# Side-chain swaps in a nanobody against Carnobacterium CheW

A binder to this site on the chemotaxis protein CheW from Carnobacterium faced a surface of mixed chemistry. Strands and a short helical stretch placed isoleucines and valines close to lysines and glutamates, so nonpolar patches had to be covered with charged groups nearby. All structures and outcomes here came from computational prediction rather than measurement, and real binding may differ.

Target sequence: MEKFIVFTSNHQNFAIPITDVEKIIIMEQPTKIPDTSSYLLGAIPYDENLLPIIDLSERLFKQATAITATTKVIVAEWKTFKIGLVVDDVLSVSNFEEVQAEEA

Starting nanobody: QVQLQESGGGLVQAGGSLRLSCAASGSISRINAMGWYRQAPGKQRELLASITSDGSTEYADSVKDRFTISRDNAKNTVYLQINSLKPEDTAVYYCNSEVISDDYQLDLYWGQGTQVTVSS

Here is the predicted structure of the unmutated complex.
Amino acid sequence: MEKFIVFTSNHQNFAIPITDVEKIIIMEQPTKIPDTSSYLLGAIPYDENLLPIIDLSERLFKQATAITATTKVIVAEWKTFKIGLVVDDVLSVSNFEEVQAEEA
Amino acid sequence: QVQLQESGGGLVQAGGSLRLSCAASGSISRINAMGWYRQAPGKQRELLASITSDGSTEYADSVKDRFTISRDNAKNTVYLQINSLKPEDTAVYYCNSEVISDDYQLDLYWGQGTQVTVSS
């Protein structure tokens, strides 16, 4: 048994295991980092570190996310790294069979 | 903002029982669900049990029949009764909460964890 956060990016649904998500926040204006890829929007202060902010739609579809006052950032942890994923909307928390979650 | 505090862990002999508690405080009116997870050394954190605001419960197959999740709404506290403990239940046990606002903002809060050590 495993829970997933279901979200949208570029009109498509995605899922991320809830155990990989630290929190969901509203988009802050990141500080731009020169000479980086278009999908790296910059970084924000987060805890005692910097959190890189990745435009998921730009990374996957080469289509920049339209930023609004309600644009969400999923703060995800993978092994030793934290990143902020810019997404269009967060829809729900869903359950999936444990076998499917392990294969993802 | 929600704060979670786990308690009730410790060292226990195999076959024993513990009752873990998770007290929630802060902006608790929008908590949609609370759950118990554990992480053993070298393993990923795993969901054990969850309880929604309407009282519905779910359990992982690995702990069914030995673990029971319950809630005391007056104390804003969720419990995990863990019975018939085995050495393989040794882990840090974490509480979490899922908060959903009116504008569909999901927030997640994790406690710091409580160690459960089961000796043979």
């Amino acid at each position: 048994m495993e829970k997933f956060i279901v979200f949208t990016s570029n009109h498509q649904n995605f899922a991320i295991p809830i155990t990989d998500v630290e929190k969901i926040i509203i988009m802050e204006q990141p500080t731009k980092i020169p000479d980086t890829s278009s999908y790296l929007l910059g970084a924000i202060p987060y805890d005692e570190n910097l959190l890189p902010i990745i435009d998921l739609s730009e990374r996957l579809f080469k289509q920049a996310t339209a930023i609004t006052a309600t644009t969400k950032v999923i703060v995800a942890e993978w092994k030793t790294f934290k990143i902020g994923l810019v997404v269009d909307d967060v829809l729900s928390v869903s359950n999936f069979e444990e076998v499917q979650a392990e294969e993802a | 903002q929600v704060q979670l505090q786990e308690s009730g862990g410790g060292l226990v002999q195999a076959g024993g029982s513990l009752r873990l508690s998770c007290a929630a405080s802060g902006s608790i009116s929008r908590i949609n669900a609370m759950g118990w997870y554990r992480q053993a050394p070298g393993k990923q954190r795993e969901l054990l049990a969850s309880i929604t605001s309407d009282g519905s419960t779910e359990y992982a197959d690995s702990v069914k029949d030995r673990f029971t999740i319950s809630r005391d709404n007056a104390k804003n506290t969720v419990y995990l009764q863990i019975n018939s403990l085995k050495p393989e239940d040794t882990a840090v046990y974490y509480c979490n909460s899922e908060v959903i606002s009116d504008d569909y903002q999901l927030d997640l809060y994790w406690g710091q964890g409580t160690q459960v050590t089961v000796s043979s």

Residues are numbered sequentially along each chain, without an antibody numbering scheme. Target residues are labelled as such, and all others belong to the nanobody. Each variant was built on, and compared with, the best design so far.

## Y59V

Y59, in CDR2, only grazed target M1. For the Y59V variant, the predicted strength of binding persisted. Valine made the same marginal contact, suggesting that the ring contributed little. Tyrosine was retained.

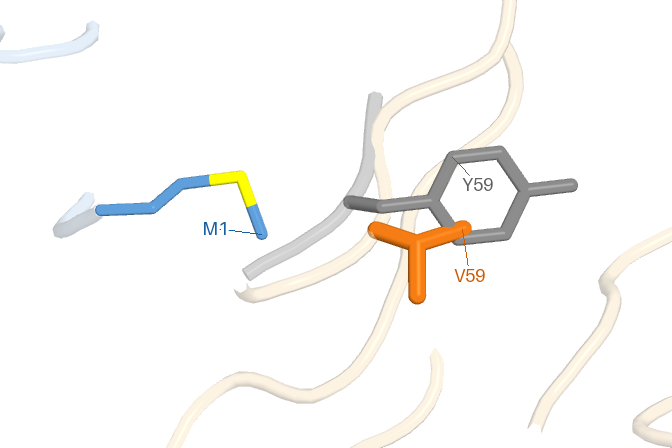
Y59V beside target M1, with the old side chain gray, the new one orange and target residues blue. Only one of the repeated predictions is pictured each time, with dashes for its possible hydrogen bonds; the description keeps to bonds found in a majority of the models.

## E98R

E98, in CDR3, formed a salt bridge with target K3 and lay against target I18 and V93. On this prediction, E98R would make binding weaker. The variant could not be placed confidently on the target, probably because arginine replaced an attractive charge pair with two neighbouring positive charges. Glutamate stayed.

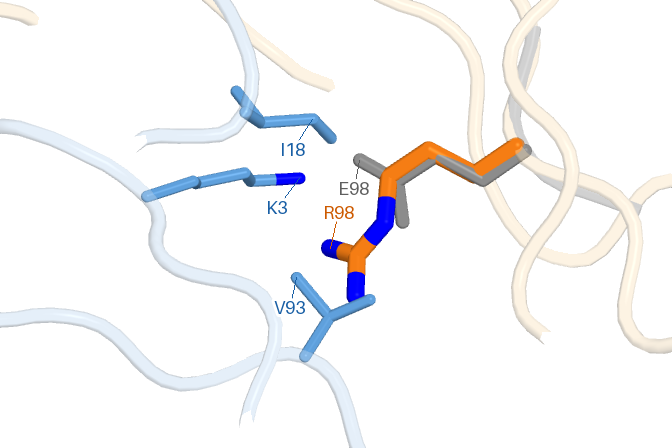
E98R laid onto the earlier pose, with target K3, I18 and V93.

## L108G

L108, in CDR3, rested on target I18 and V21. Versus the best design so far, the L108G variant was predicted to be the weaker binder. No reliable pose emerged, and the swap was dropped. Glycine presumably left this nonpolar patch uncovered and may also have loosened the loop.

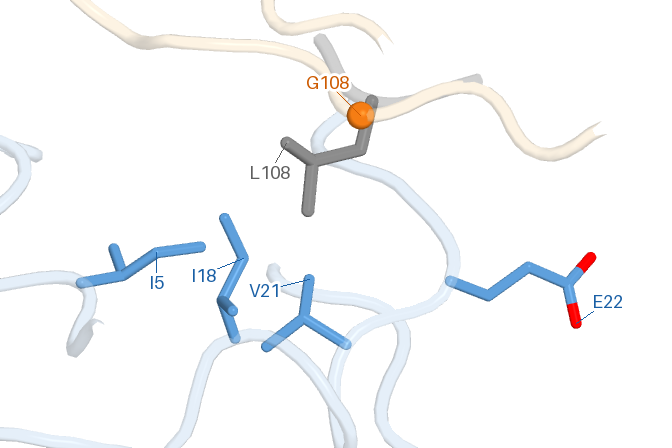
L108G laid onto the earlier pose, with target I5, I18, V21 and E22.

## L106R and D107N

In CDR3, L106 nestled among target I5, I24, V90 and V93, while D107 brushed target I24. The pair of swaps was predicted to be detrimental to binding. The variant's position was uncertain, and neither swap was kept. Burying arginine's charge among aliphatic groups would be costly, but the loss of the aspartate could also have mattered.

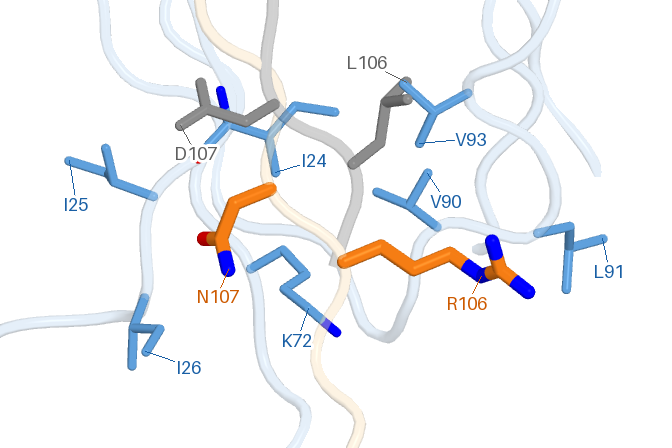
L106R and D107N with target I24, I25, I26, K72, V90, L91 and V93.

## L108E

Glutamate replaced the leucine that covered target I18 and V21. For the L108E variant, the computed strength of binding shrank. The model found no dependable arrangement, and leucine remained. A carboxylate would likely shed water here without compensation, and nearby target E22 might repel it.

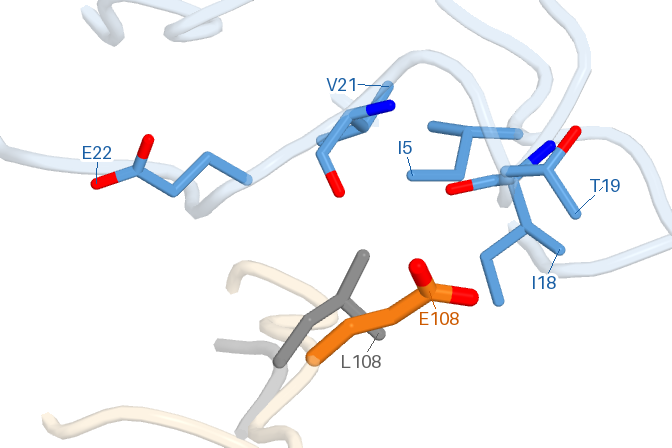
L108E laid onto the earlier pose, with target I5, I18, T19, V21 and E22.

## L108T

Threonine, which branches at its first side-chain carbon, was next tried against target I18 and V21 in place of leucine. On this prediction, L108T would weaken binding. The pose was again unresolved, and the swap was set aside. Threonine was probably too short and too polar for the patch.

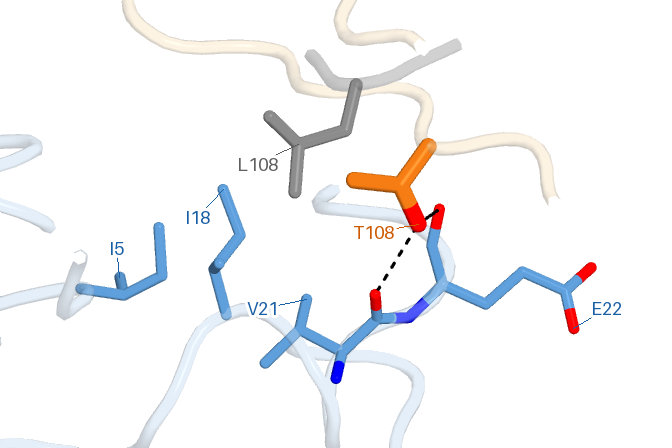
L108T with target I5, I18, V21 and E22.

## L108I

This swap exchanged the leucine on target I18 and V21 for its isomer. The L108I variant was probably the stronger binder in the model, and it became the best design so far.

Isoleucine held both contacts and added a backbone-to-backbone hydrogen bond with target E22. Elsewhere, Y104 settled onto target V90 and L91, while D61 approached the like charge of target E97. Y37, E98 and Q105 lost contact with target I18, V93 and K72, respectively. Isoleucine may have favored an extended backbone suited to pairing with the target strand, while supplying the nonpolar bulk that the similarly branched threonine lacked.

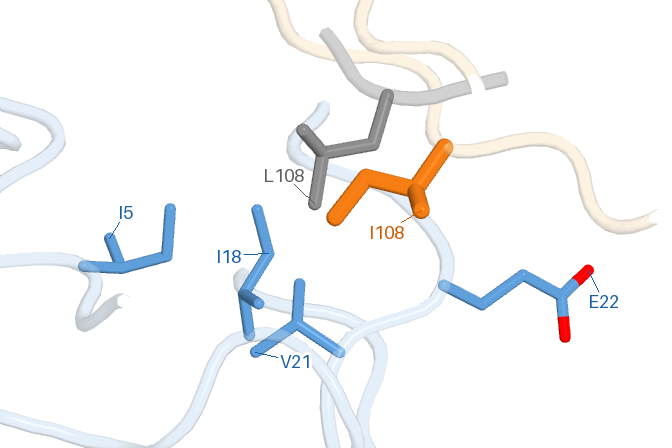
L108I with target I5, I18, V21 and E22.

## Y59N and I108A

Y59 lay at the fringe of target M1, whereas I108 covered target I18 and V21 and hydrogen-bonded to the backbone of target E22. Together, the swaps were predicted to be highly detrimental to binding. No trustworthy pose remained, and both were discarded. Earlier results with small residues at 108 cast suspicion on alanine, although neither swap was tested alone.

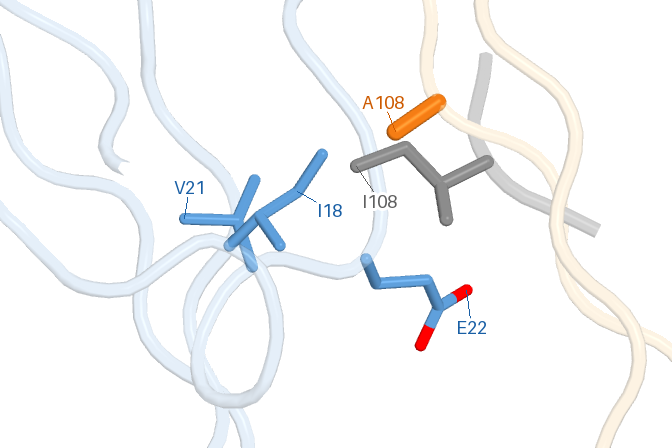
I108A with target I18, V21 and E22.

## Y104F

Y104, in CDR3, lay across target V90, L91 and S92 and hydrogen-bonded to the backbone of the last. For the Y104F variant, the predicted strength of binding grew, and the swap was carried forward. Phenylalanine stayed on target V90 and L91 without the hydrogen bond. The hydroxyl may have cost more to strip of water than its bond repaid, though the contacts alone did not explain the gain.

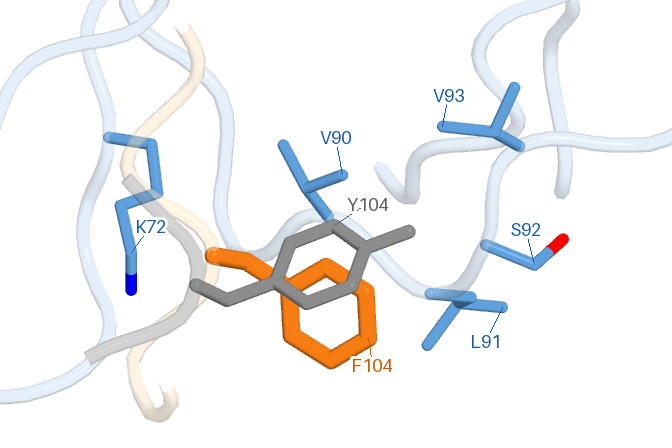
Y104F with target K72, V90, L91, S92 and V93.

## I108W

Tryptophan replaced I108, which touched target I18 and V21 and paired with the backbone of target E22. On this prediction, I108W would make binding much weaker. The complex could not be modelled with confidence, so isoleucine stayed. The indole was probably too bulky to fit while the two backbones remained paired, suggesting that nonpolar character alone was not enough.

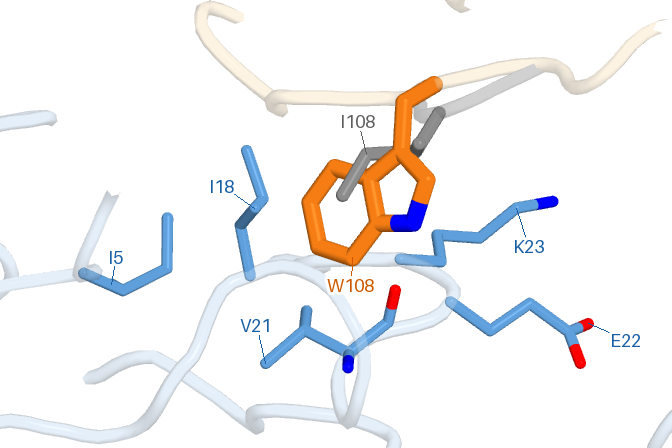
I108W laid onto the earlier pose, with target I5, I18, V21, E22 and K23.

## E58D

E58, in CDR2, leaned on target M1 and hydrogen-bonded to target N95. Versus the best design so far, the E58D variant was predicted to bind about equally well. Aspartate preserved both interactions, so the shorter acid apparently reached far enough. The swap was not adopted at this point.

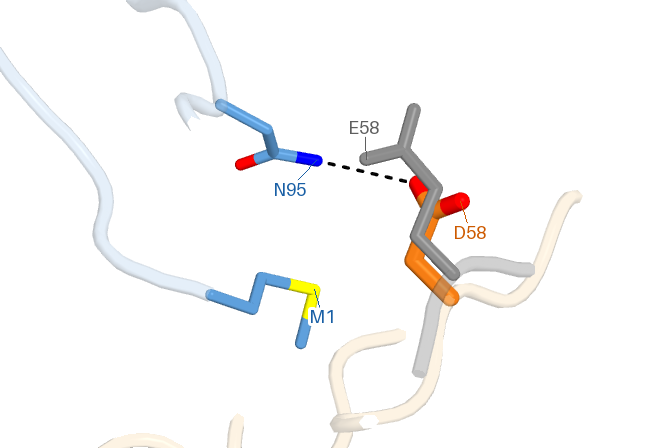
E58D with target M1 and N95.

## Y59F

Y59 by now skimmed target M1 and E97. Y59F was likely neutral for binding, according to the model. Phenylalanine kept both faint contacts, implying no important role for the hydroxyl, and the design was left unchanged.

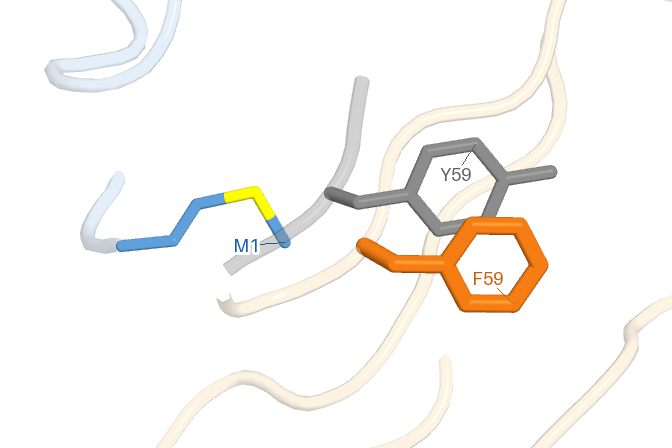
Y59F beside target M1.

## A33M

A33, in CDR1, scarcely reached target K3. For the A33M variant, the expected strength of binding shrank, and alanine was kept. Methionine did press against target K3, so added contact brought no benefit. It may have crowded the lysine that paired with E98, although the contacts did not establish this.

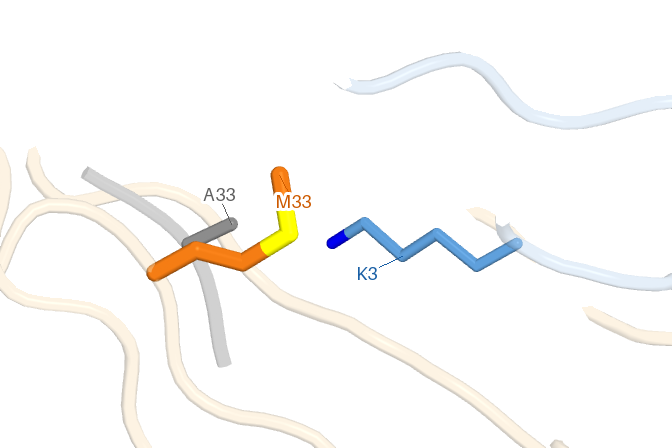
A33M beside target K3.

## D103E

D103, in CDR3, lightly touched target I26 and K72. On this prediction, D103E would leave binding essentially no different. Glutamate rested on target I26 and made a backbone hydrogen bond to target K72, gains perhaps offset by the cost of ordering a longer side chain. Aspartate remained.

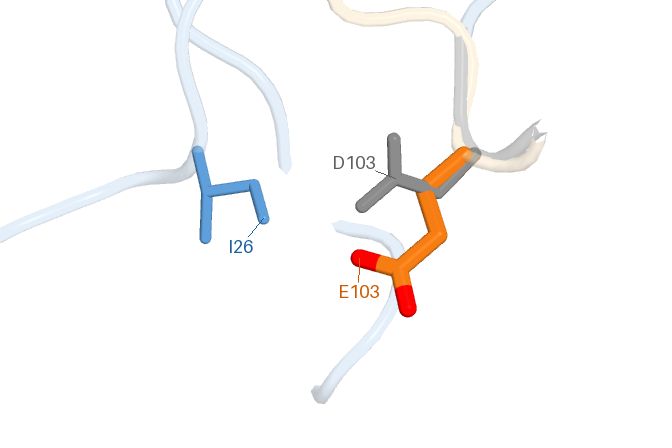
D103E beside target I26.

## R30S and E58D

R30, in CDR1, had no persistent contact with the target, while E58 touched target M1 and hydrogen-bonded to target N95. Versus the best design so far, the double variant was predicted to be the stronger binder, and both swaps were carried forward.

S30 likewise made no lasting contact, and D58 kept target M1 but lacked the hydrogen bond. Elsewhere, D103 gained a salt bridge with target K72, and I108 shifted its packing from target V21 to target E22. Because E58D alone had been neutral, the gain plausibly involved R30S, alone or in combination. Any such effect was presumably indirect, and the contacts did not reveal its mechanism.

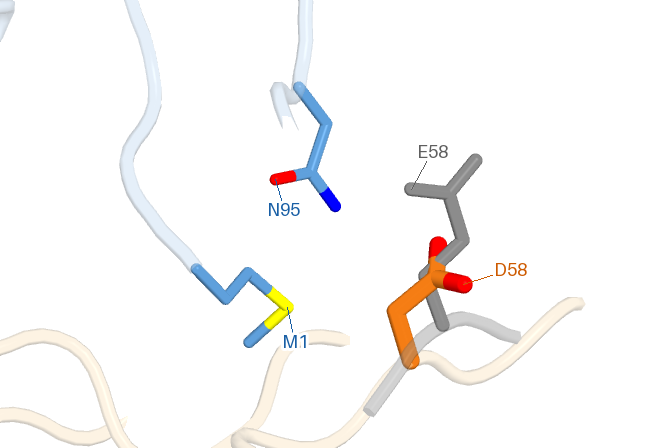
E58D with target M1 and N95.

## Y59Q

Y59 still had only glancing contact with target M1 and E97. Y59Q was predicted to be neutral for binding and was not taken up. Glutamine touched the same residues just as lightly, and neighbouring A60 came to rest on target M1. Position 59 seemed too peripheral to discriminate among these side chains.

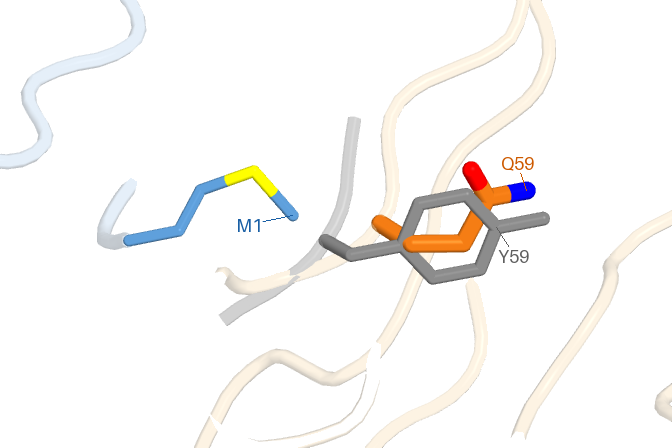
Y59Q beside target M1.

## L106M

L106 now contacted target I5 and I24, and its backbone hydrogen-bonded to that of the latter. For the L106M variant, the predicted strength of binding grew, and the swap was kept.

Methionine preserved these interactions and also reached target V93. D103 gained a backbone hydrogen bond to target K72, and I108 regained target V21. The flexible, unbranched side chain probably filled the nonpolar hollow more fully without bringing in a charge, as arginine had.

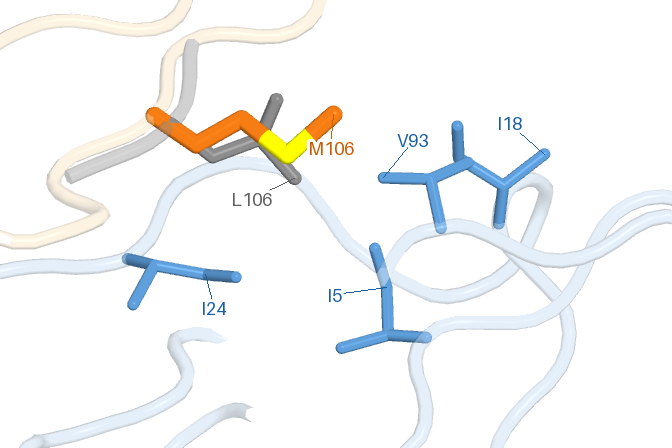
L106M with target I5, I18, I24 and V93.

## What the predictions favored at this site

The best design overall carried R30S, E58D, Y104F, L106M and L108I. It was predicted to bind far better than the starting nanobody, with a confidently modelled interface.

Final nanobody: QVQLQESGGGLVQAGGSLRLSCAASGSISSINAMGWYRQAPGKQRELLASITSDGSTDYADSVKDRFTISRDNAKNTVYLQINSLKPEDTAVYYCNSEVISDDFQMDIYWGQGTQVTVSS

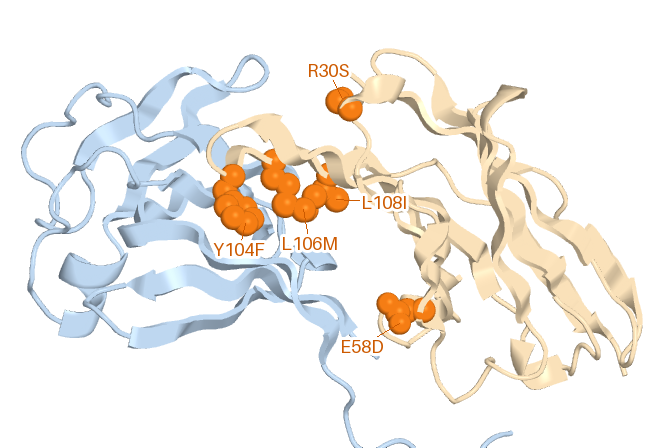
The final complex, with the target pale blue, the nanobody pale orange and side chains that differ from the start as orange spheres.

The predictions favored a CDR3 running along the target strand, with the backbones of residues 106 and 108 bonded to target I24 and E22. Three nonpolar side chains anchored it. Position 108 preferred a medium-sized, branched aliphatic residue, best of all isoleucine, over target I18 and V21. Position 106 favored methionine over leucine among target I5, I24 and V93, and position 104 favored phenylalanine over tyrosine on target V90 and L91.

Around this core, acids met the target's lysines: E98 paired with target K3, D103 with target K72 and D107 with target K23. Either acid served at 58 or 103, and position 59 tolerated valine, phenylalanine and glutamine. Framework residues Y37 and W110 covered target T19, and L47 met target M1 and K3, though none was varied.

The predictions argued against small, polar, charged or very bulky residues at 108, a positive charge at 98, and methionine's added bulk at 33. Charge at 106 also looked unfavorable, although it was tested only alongside another swap.